Biochemist: How does a nanobody grip a site made of small nonpolar side chains, a tryptophan and scattered polar groups? It has to cover the greasy parts without stranding a charge away from water.

Structural biologist: That is the problem on this antibiotic biosynthesis monooxygenase from Hyphomicrobiales, where the site spans helix, loop and strand. Nothing is measured in a lab: structures and outcomes alike come from computational prediction.

Biochemist: The target sequence, possibly a single domain, is: MSVNVIVQFKALAASLSAFQNIMEAVKVDLPKISGCRGVSVMQDLEDPCRYTLVEVWESQVRHAAHVESLVADGTWASIACHLDTQPSTGYFRTL

The starting nanobody, numbered sequentially rather than by an antibody scheme, is: QVQLQESGGGLVQAGGSLRLSCAASGTTFRILGGGWYRQAPGKERELVAGIASDGVTNYADSVKGRFTISRDNAKNTVYLQMNSLKPEDTAVYYCAVFRRGRSRRGPVDMYWGQGTQVTVSS

The first step makes three substitutions in the nanobody: p.Ala52Thr in CDR2, with p.Arg100Met and p.Arg105Asn in CDR3. What happens?

Structural biologist: The variant is predicted to bind worse. Thr52 settles against the target's Gly74 and Ala77, but position 100 trades a salt bridge with the target's Glu68 for packing on Val71, and position 105 loses its backbone hydrogen bond to the target's Thr89. Either loss could matter. The starting sequence remains the working design, on which the next step builds.

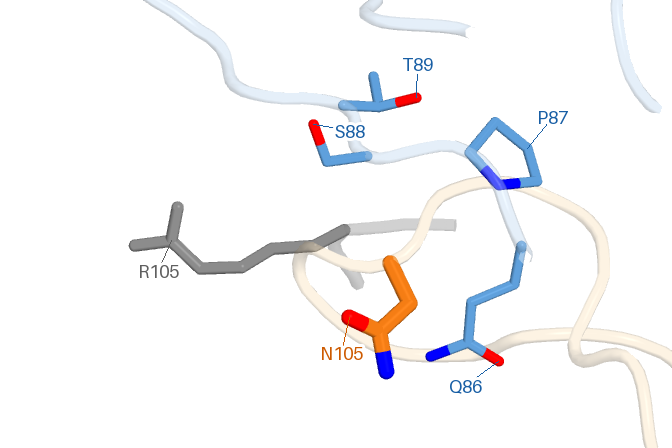
Position 105 in p.Arg105Asn beside target Gln86 to Thr89, with the old side chain gray, the new one orange and the target blue. Only one of the repeated predictions is pictured each time, with dashes for its possible hydrogen bonds; only those that persist from model to model count as bonds in the text.

Biochemist: What about p.Met110Leu, in CDR3?

Structural biologist: Predicted binding is far worse, with no reliable pose. Met110 lies against the target's Leu83 and Gln86, and its backbone hydrogen-bonds to Gln86. Leucine is also nonpolar, but its branched shape may not fit where flexible methionine does.

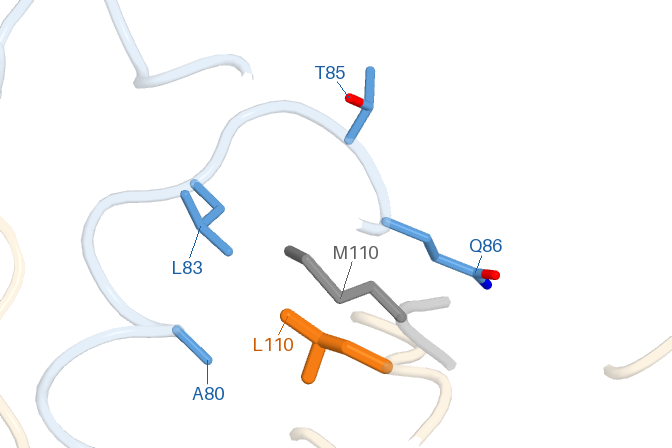
The p.Met110Leu site with target Leu83, Thr85 and Gln86.

Biochemist: And p.Gly50Arg with p.Ser53Gly, in CDR2?

Structural biologist: That pair is also predicted to bind far worse, and the model cannot place it confidently. Gly50 only grazes the target's Cys81, and Ser53 brushes the helix around Val71. Added bulk or a looser loop could be responsible.

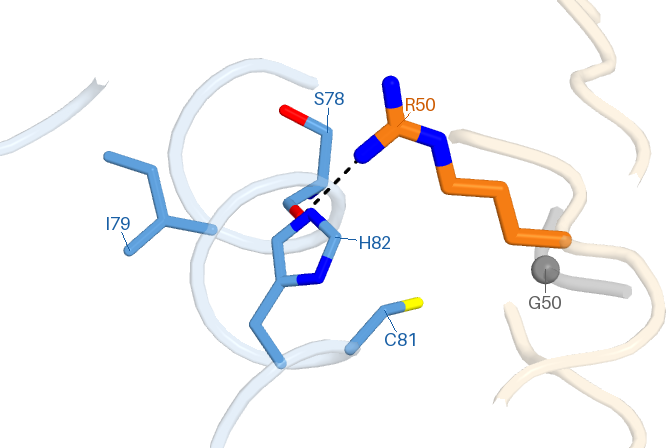
The p.Gly50Arg site with target Ser78, Cys81 and His82.

Biochemist: Suppose p.Ala52His comes with p.Phe98Leu and p.Met110Leu in CDR3?

Structural biologist: Far worse binding is expected, without a dependable pose. Phe98 normally covers the target's Ala77, Ala80 and Cys81, while Ala52 makes only glancing contact. Since p.Met110Leu does such damage alone, we learn little about the other two.

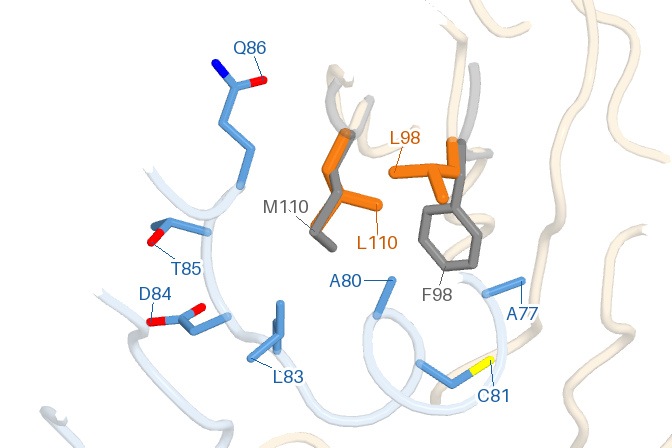
The p.Met110Leu and p.Phe98Leu sites with target Ala77, Ala80, Cys81, Leu83 and Gln86.

Biochemist: Then p.Gly50Ile with p.Phe98Leu?

Structural biologist: Again the prediction is far worse binding and no settled pose. Both positions face the target's Cys81. Isoleucine may crowd it, or leucine may cover less than the flat aromatic ring does.

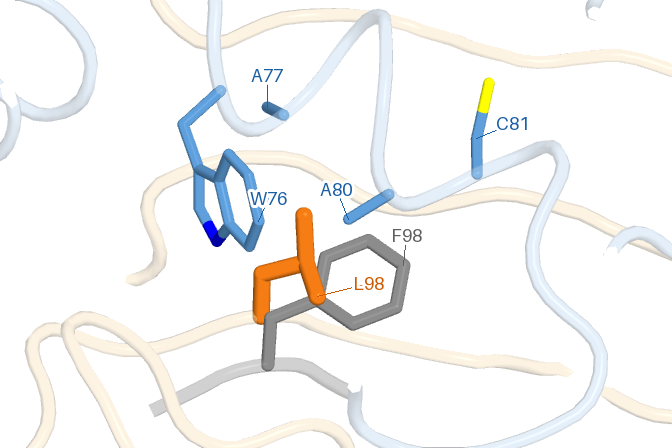
The p.Phe98Leu site with target Ala77, Ala80 and Cys81.

Biochemist: What does p.Gly50Arg do alone?

Structural biologist: It is predicted to bind far worse, with the pose unresolved, so it needs no help from p.Ser53Gly. Both arginine and isoleucine add bulk, which suggests that glycine's value lies in leaving room near the target's Cys81.

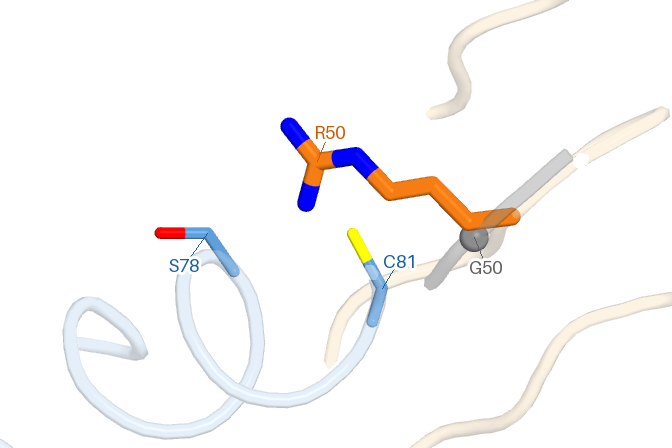
The p.Gly50Arg site with target Ser78 and Cys81.

Biochemist: How about p.Phe98Leu with p.Val108Leu, both in CDR3?

Structural biologist: Computed binding is far worse, and no convincing complex forms. Val108 normally rests on the target's Trp76, beside the patch under Phe98. Every variant with Leu98 fares badly, which casts suspicion on it, though it never appears alone.

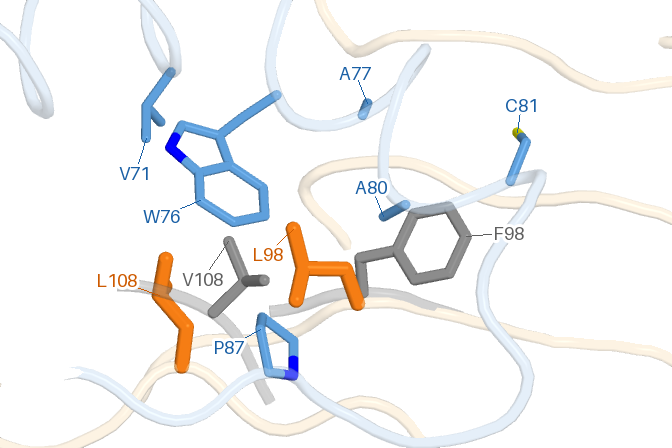
The p.Val108Leu and p.Phe98Leu sites with target Trp76, Ala77, Ala80 and Cys81.

Biochemist: And p.Arg100Met by itself?

Structural biologist: The model predicts far worse binding and finds no trustworthy pose. Neutral methionine cannot replace the salt bridge to the target's Glu68, so the charge probably matters. The contacts do not explain why the earlier triple containing it suffers less.

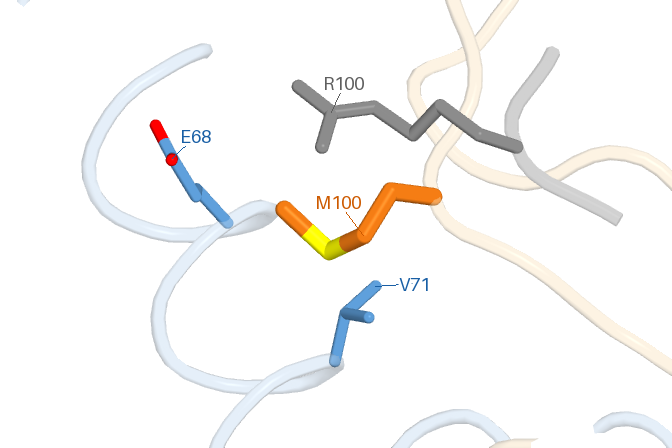
The p.Arg100Met site with target Glu68 and Val71.

Biochemist: What of p.Asp109His, in CDR3?

Structural biologist: It is expected to bind far worse, again with an uncertain pose. Asp109 hardly reaches the target's Gln86, so direct contact offers little explanation. Perhaps the acid helps shape this arginine-rich loop.

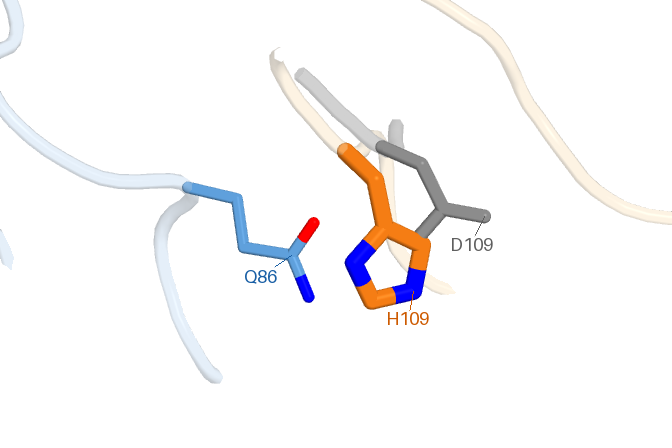
The p.Asp109His site with target Gln86.

Biochemist: And p.Val108Leu with p.Asp109Glu?

Structural biologist: This pair is predicted to bind better and becomes the working design. Leu108 still rests on the target's Trp76, Glu109 still just skims Gln86, and the binder's Met110 gains contact with the target's Thr85. A larger nonpolar group with the charge preserved may seat the loop more snugly, but neither substitution can claim sole credit.

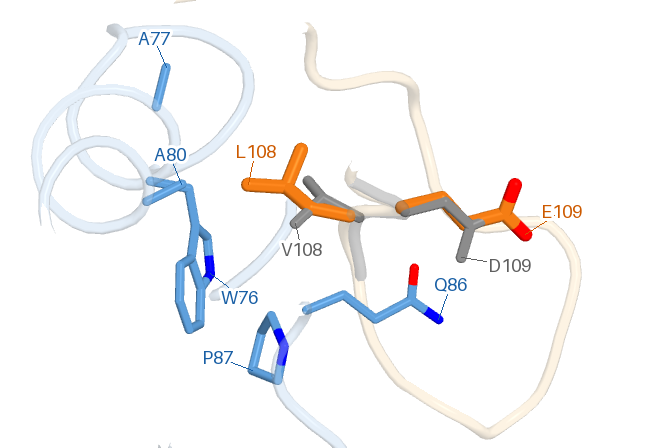
The p.Val108Leu and p.Asp109Glu sites with target Trp76, Ala80 and Gln86.

Biochemist: From there, p.Glu109Tyr?

Structural biologist: Predicted binding becomes far worse, and the pose is no longer reliable. With so little target contact to lose, the likelier reading is that position 109 prefers an acid to a ring, as histidine also suggests.

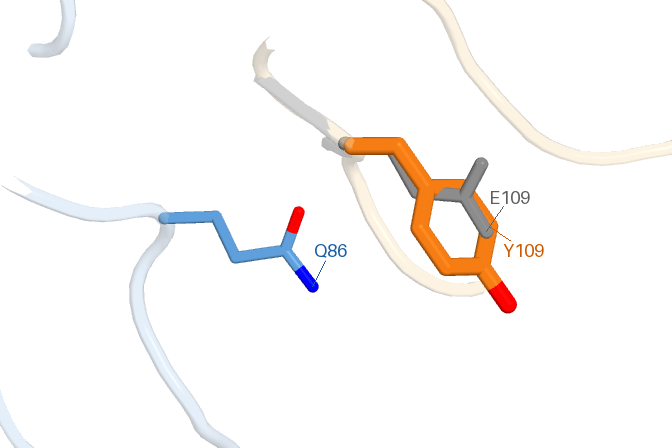
The p.Glu109Tyr site with target Gln86.

Biochemist: What about p.Pro107Leu, in CDR3?

Structural biologist: Better binding is predicted, so it joins the working design. Proline sits against the target's Val67 and Trp76; leucine keeps both and reaches Thr89 too. The longer nonpolar side chain seems to fill the space between helix and strand.

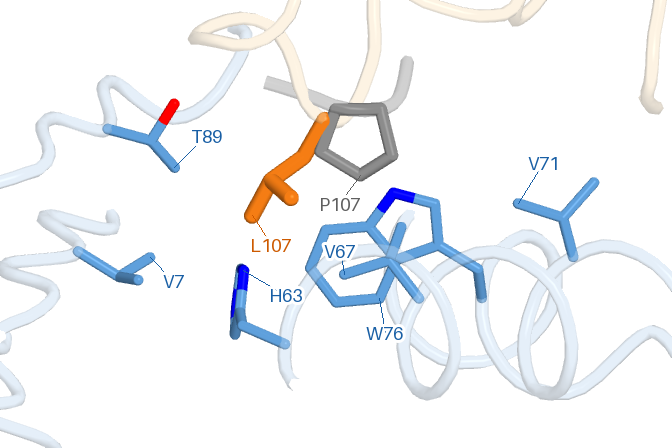
The p.Pro107Leu site with target Val67, Trp76 and Thr89.

Biochemist: And p.Asp54Asn, in CDR2?

Structural biologist: Predicted binding is essentially unchanged, so Asp54 stays. The amide donates a hydrogen bond to the backbone of the target's Asp73, which aspartate only approaches. However, the binder's Ser53 loses a hydrogen bond to the target's Val71 backbone, and Phe98 loses contact with Ala77. Gain and losses may cancel.

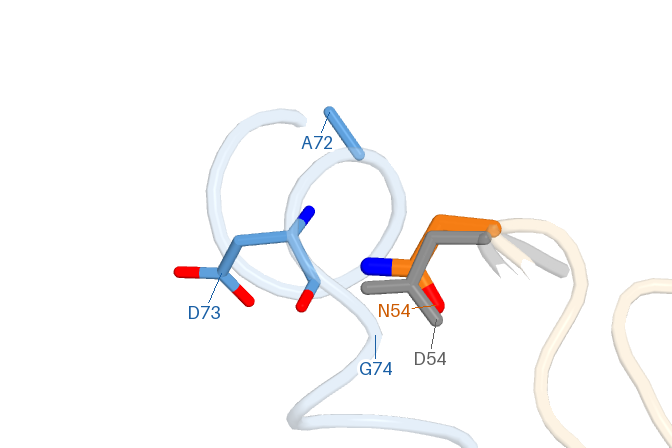
The p.Asp54Asn site with target Ala72, Asp73 and Gly74.

Biochemist: Now p.Arg30Gly and p.Leu32Ile in CDR1, with p.Val56Asn in CDR2?

Structural biologist: Together they are predicted to bind better, and all three are carried forward. Leu32 touches the target's Val71, whereas Ile32 also reaches Trp76. Positions 30 and 56 make no lasting contact before or after, and Ser53 gives up its hydrogen bond to Val71. The extra nonpolar packing is a plausible cause, but is not isolated.

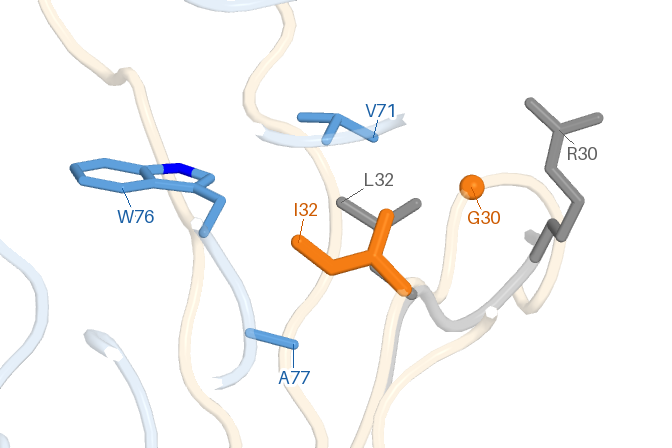
The p.Leu32Ile and p.Arg30Gly sites with target Val71, Trp76 and Ala77.

Biochemist: What does p.Gly106Arg do, in CDR3?

Structural biologist: It makes no real difference to predicted binding and is not kept. Glycine has no persistent contact, and arginine merely brushes the target's Gln86, presumably staying mostly in water.

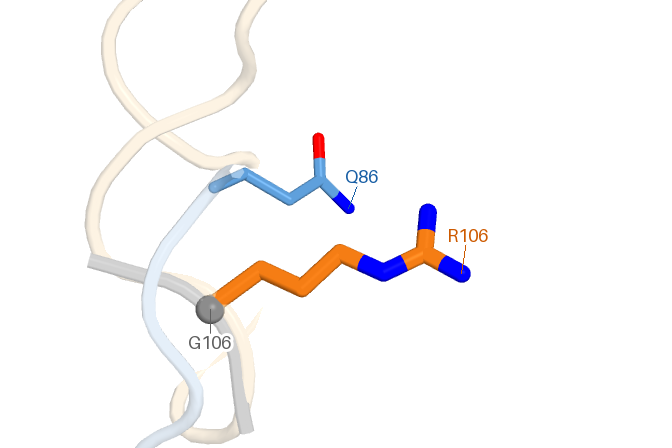
The p.Gly106Arg site with target Gln86.

Biochemist: And p.Phe98Arg with p.Arg105Tyr?

Structural biologist: That variant is expected to bind far worse and lacks a credible pose. Arginine would put a charge on the target's nonpolar patch of Ala77, Ala80 and Cys81. Tyrosine might also disturb the backbone pairing with Thr89; the effects cannot be separated.

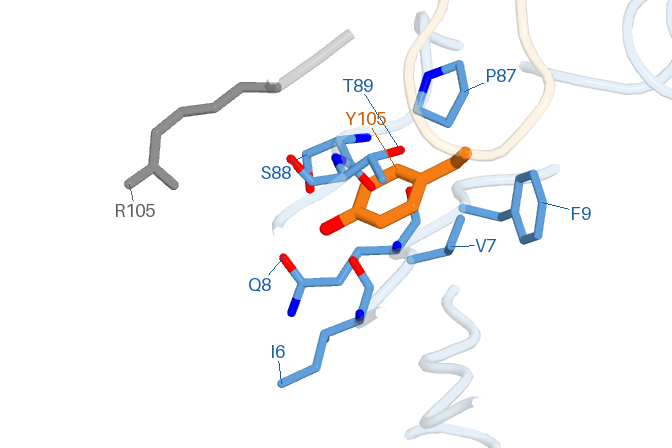
The p.Arg105Tyr site with target Gln8, Pro87, Ser88 and Thr89.

Biochemist: What about p.Gly106Asp?

Structural biologist: Binding is predicted to stay about level, so Gly106 remains. Aspartate adds a hydrogen bond to the target's Gln86, but an exposed bond may only replace one with water. This position tolerates either charge.

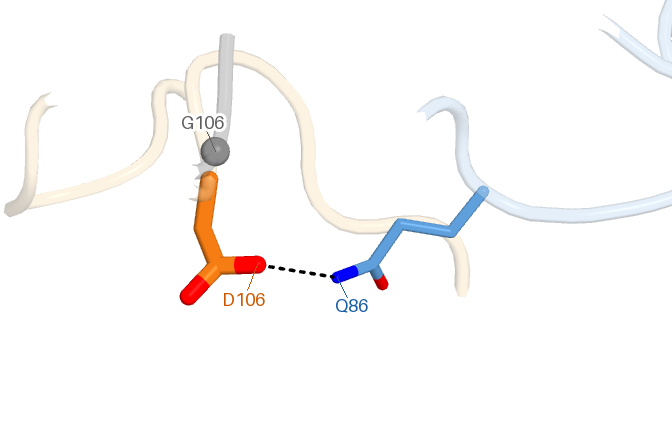
The p.Gly106Asp site with target Gln86.

Biochemist: And p.Asp54Glu with p.Glu109Tyr?

Structural biologist: The prediction is far worse binding, so neither is adopted. Asp54 skims the target's Asp73 and Gly74, whereas Glu54 ends up near the like charge of Glu68. Tyr109 scarcely meets Gln86, and the binder's Arg105 loses its backbone bond to the target's Thr89. Repulsion may contribute, but the tyrosine is already damaging alone.

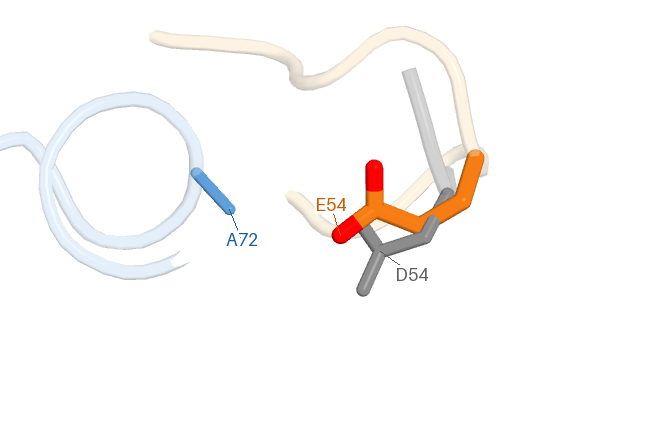
The p.Asp54Glu site with target Ala72.

Biochemist: Which design is best overall?

Structural biologist: The one carrying p.Arg30Gly, p.Leu32Ile, p.Val56Asn, p.Pro107Leu, p.Val108Leu and p.Asp109Glu. It is predicted to bind far better than the start, with a confidently modelled interface.

Its sequence is: QVQLQESGGGLVQAGGSLRLSCAASGTTFGIIGGGWYRQAPGKERELVAGIASDGNTNYADSVKGRFTISRDNAKNTVYLQMNSLKPEDTAVYYCAVFRRGRSRRGLLEMYWGQGTQVTVSS

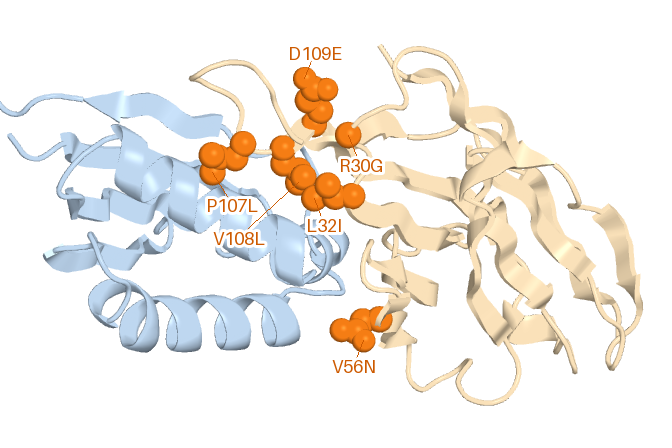
The whole final complex, with the target pale blue, the binder pale orange and side chains that differ from the start as orange spheres.

Biochemist: So what does this target want from a binder?

Structural biologist: The predictions favor nonpolar side chains of the right shape around the target's Trp76. In the final model, the binder's Ile32 covers Val71 and Trp76, Leu108 meets Trp76, Ala80 and Pro87, and Leu107 rests on Thr89. Phe98 lies across Ala77, Ala80 and Cys81, while flexible Met110 follows the loop from Leu83 to Gln86. Framework residues Tyr37, Arg45 and Leu47, never varied here, add contacts around the target's Leu12 and Cys81.

The favored polar features are Arg100 opposite the target's Glu68, backbone hydrogen bonds from binder positions 105 and 110 to Thr89 and Gln86, and an acid at binder position 109. Extra hydrogen bonds at 54 or 106 bring no predicted gain. The predictions argue against bulk at 50, leucine at 110, a ring at 109 and losing the charge at 100, and less conclusively against replacing Phe98 or bringing an acid near the target's Glu68.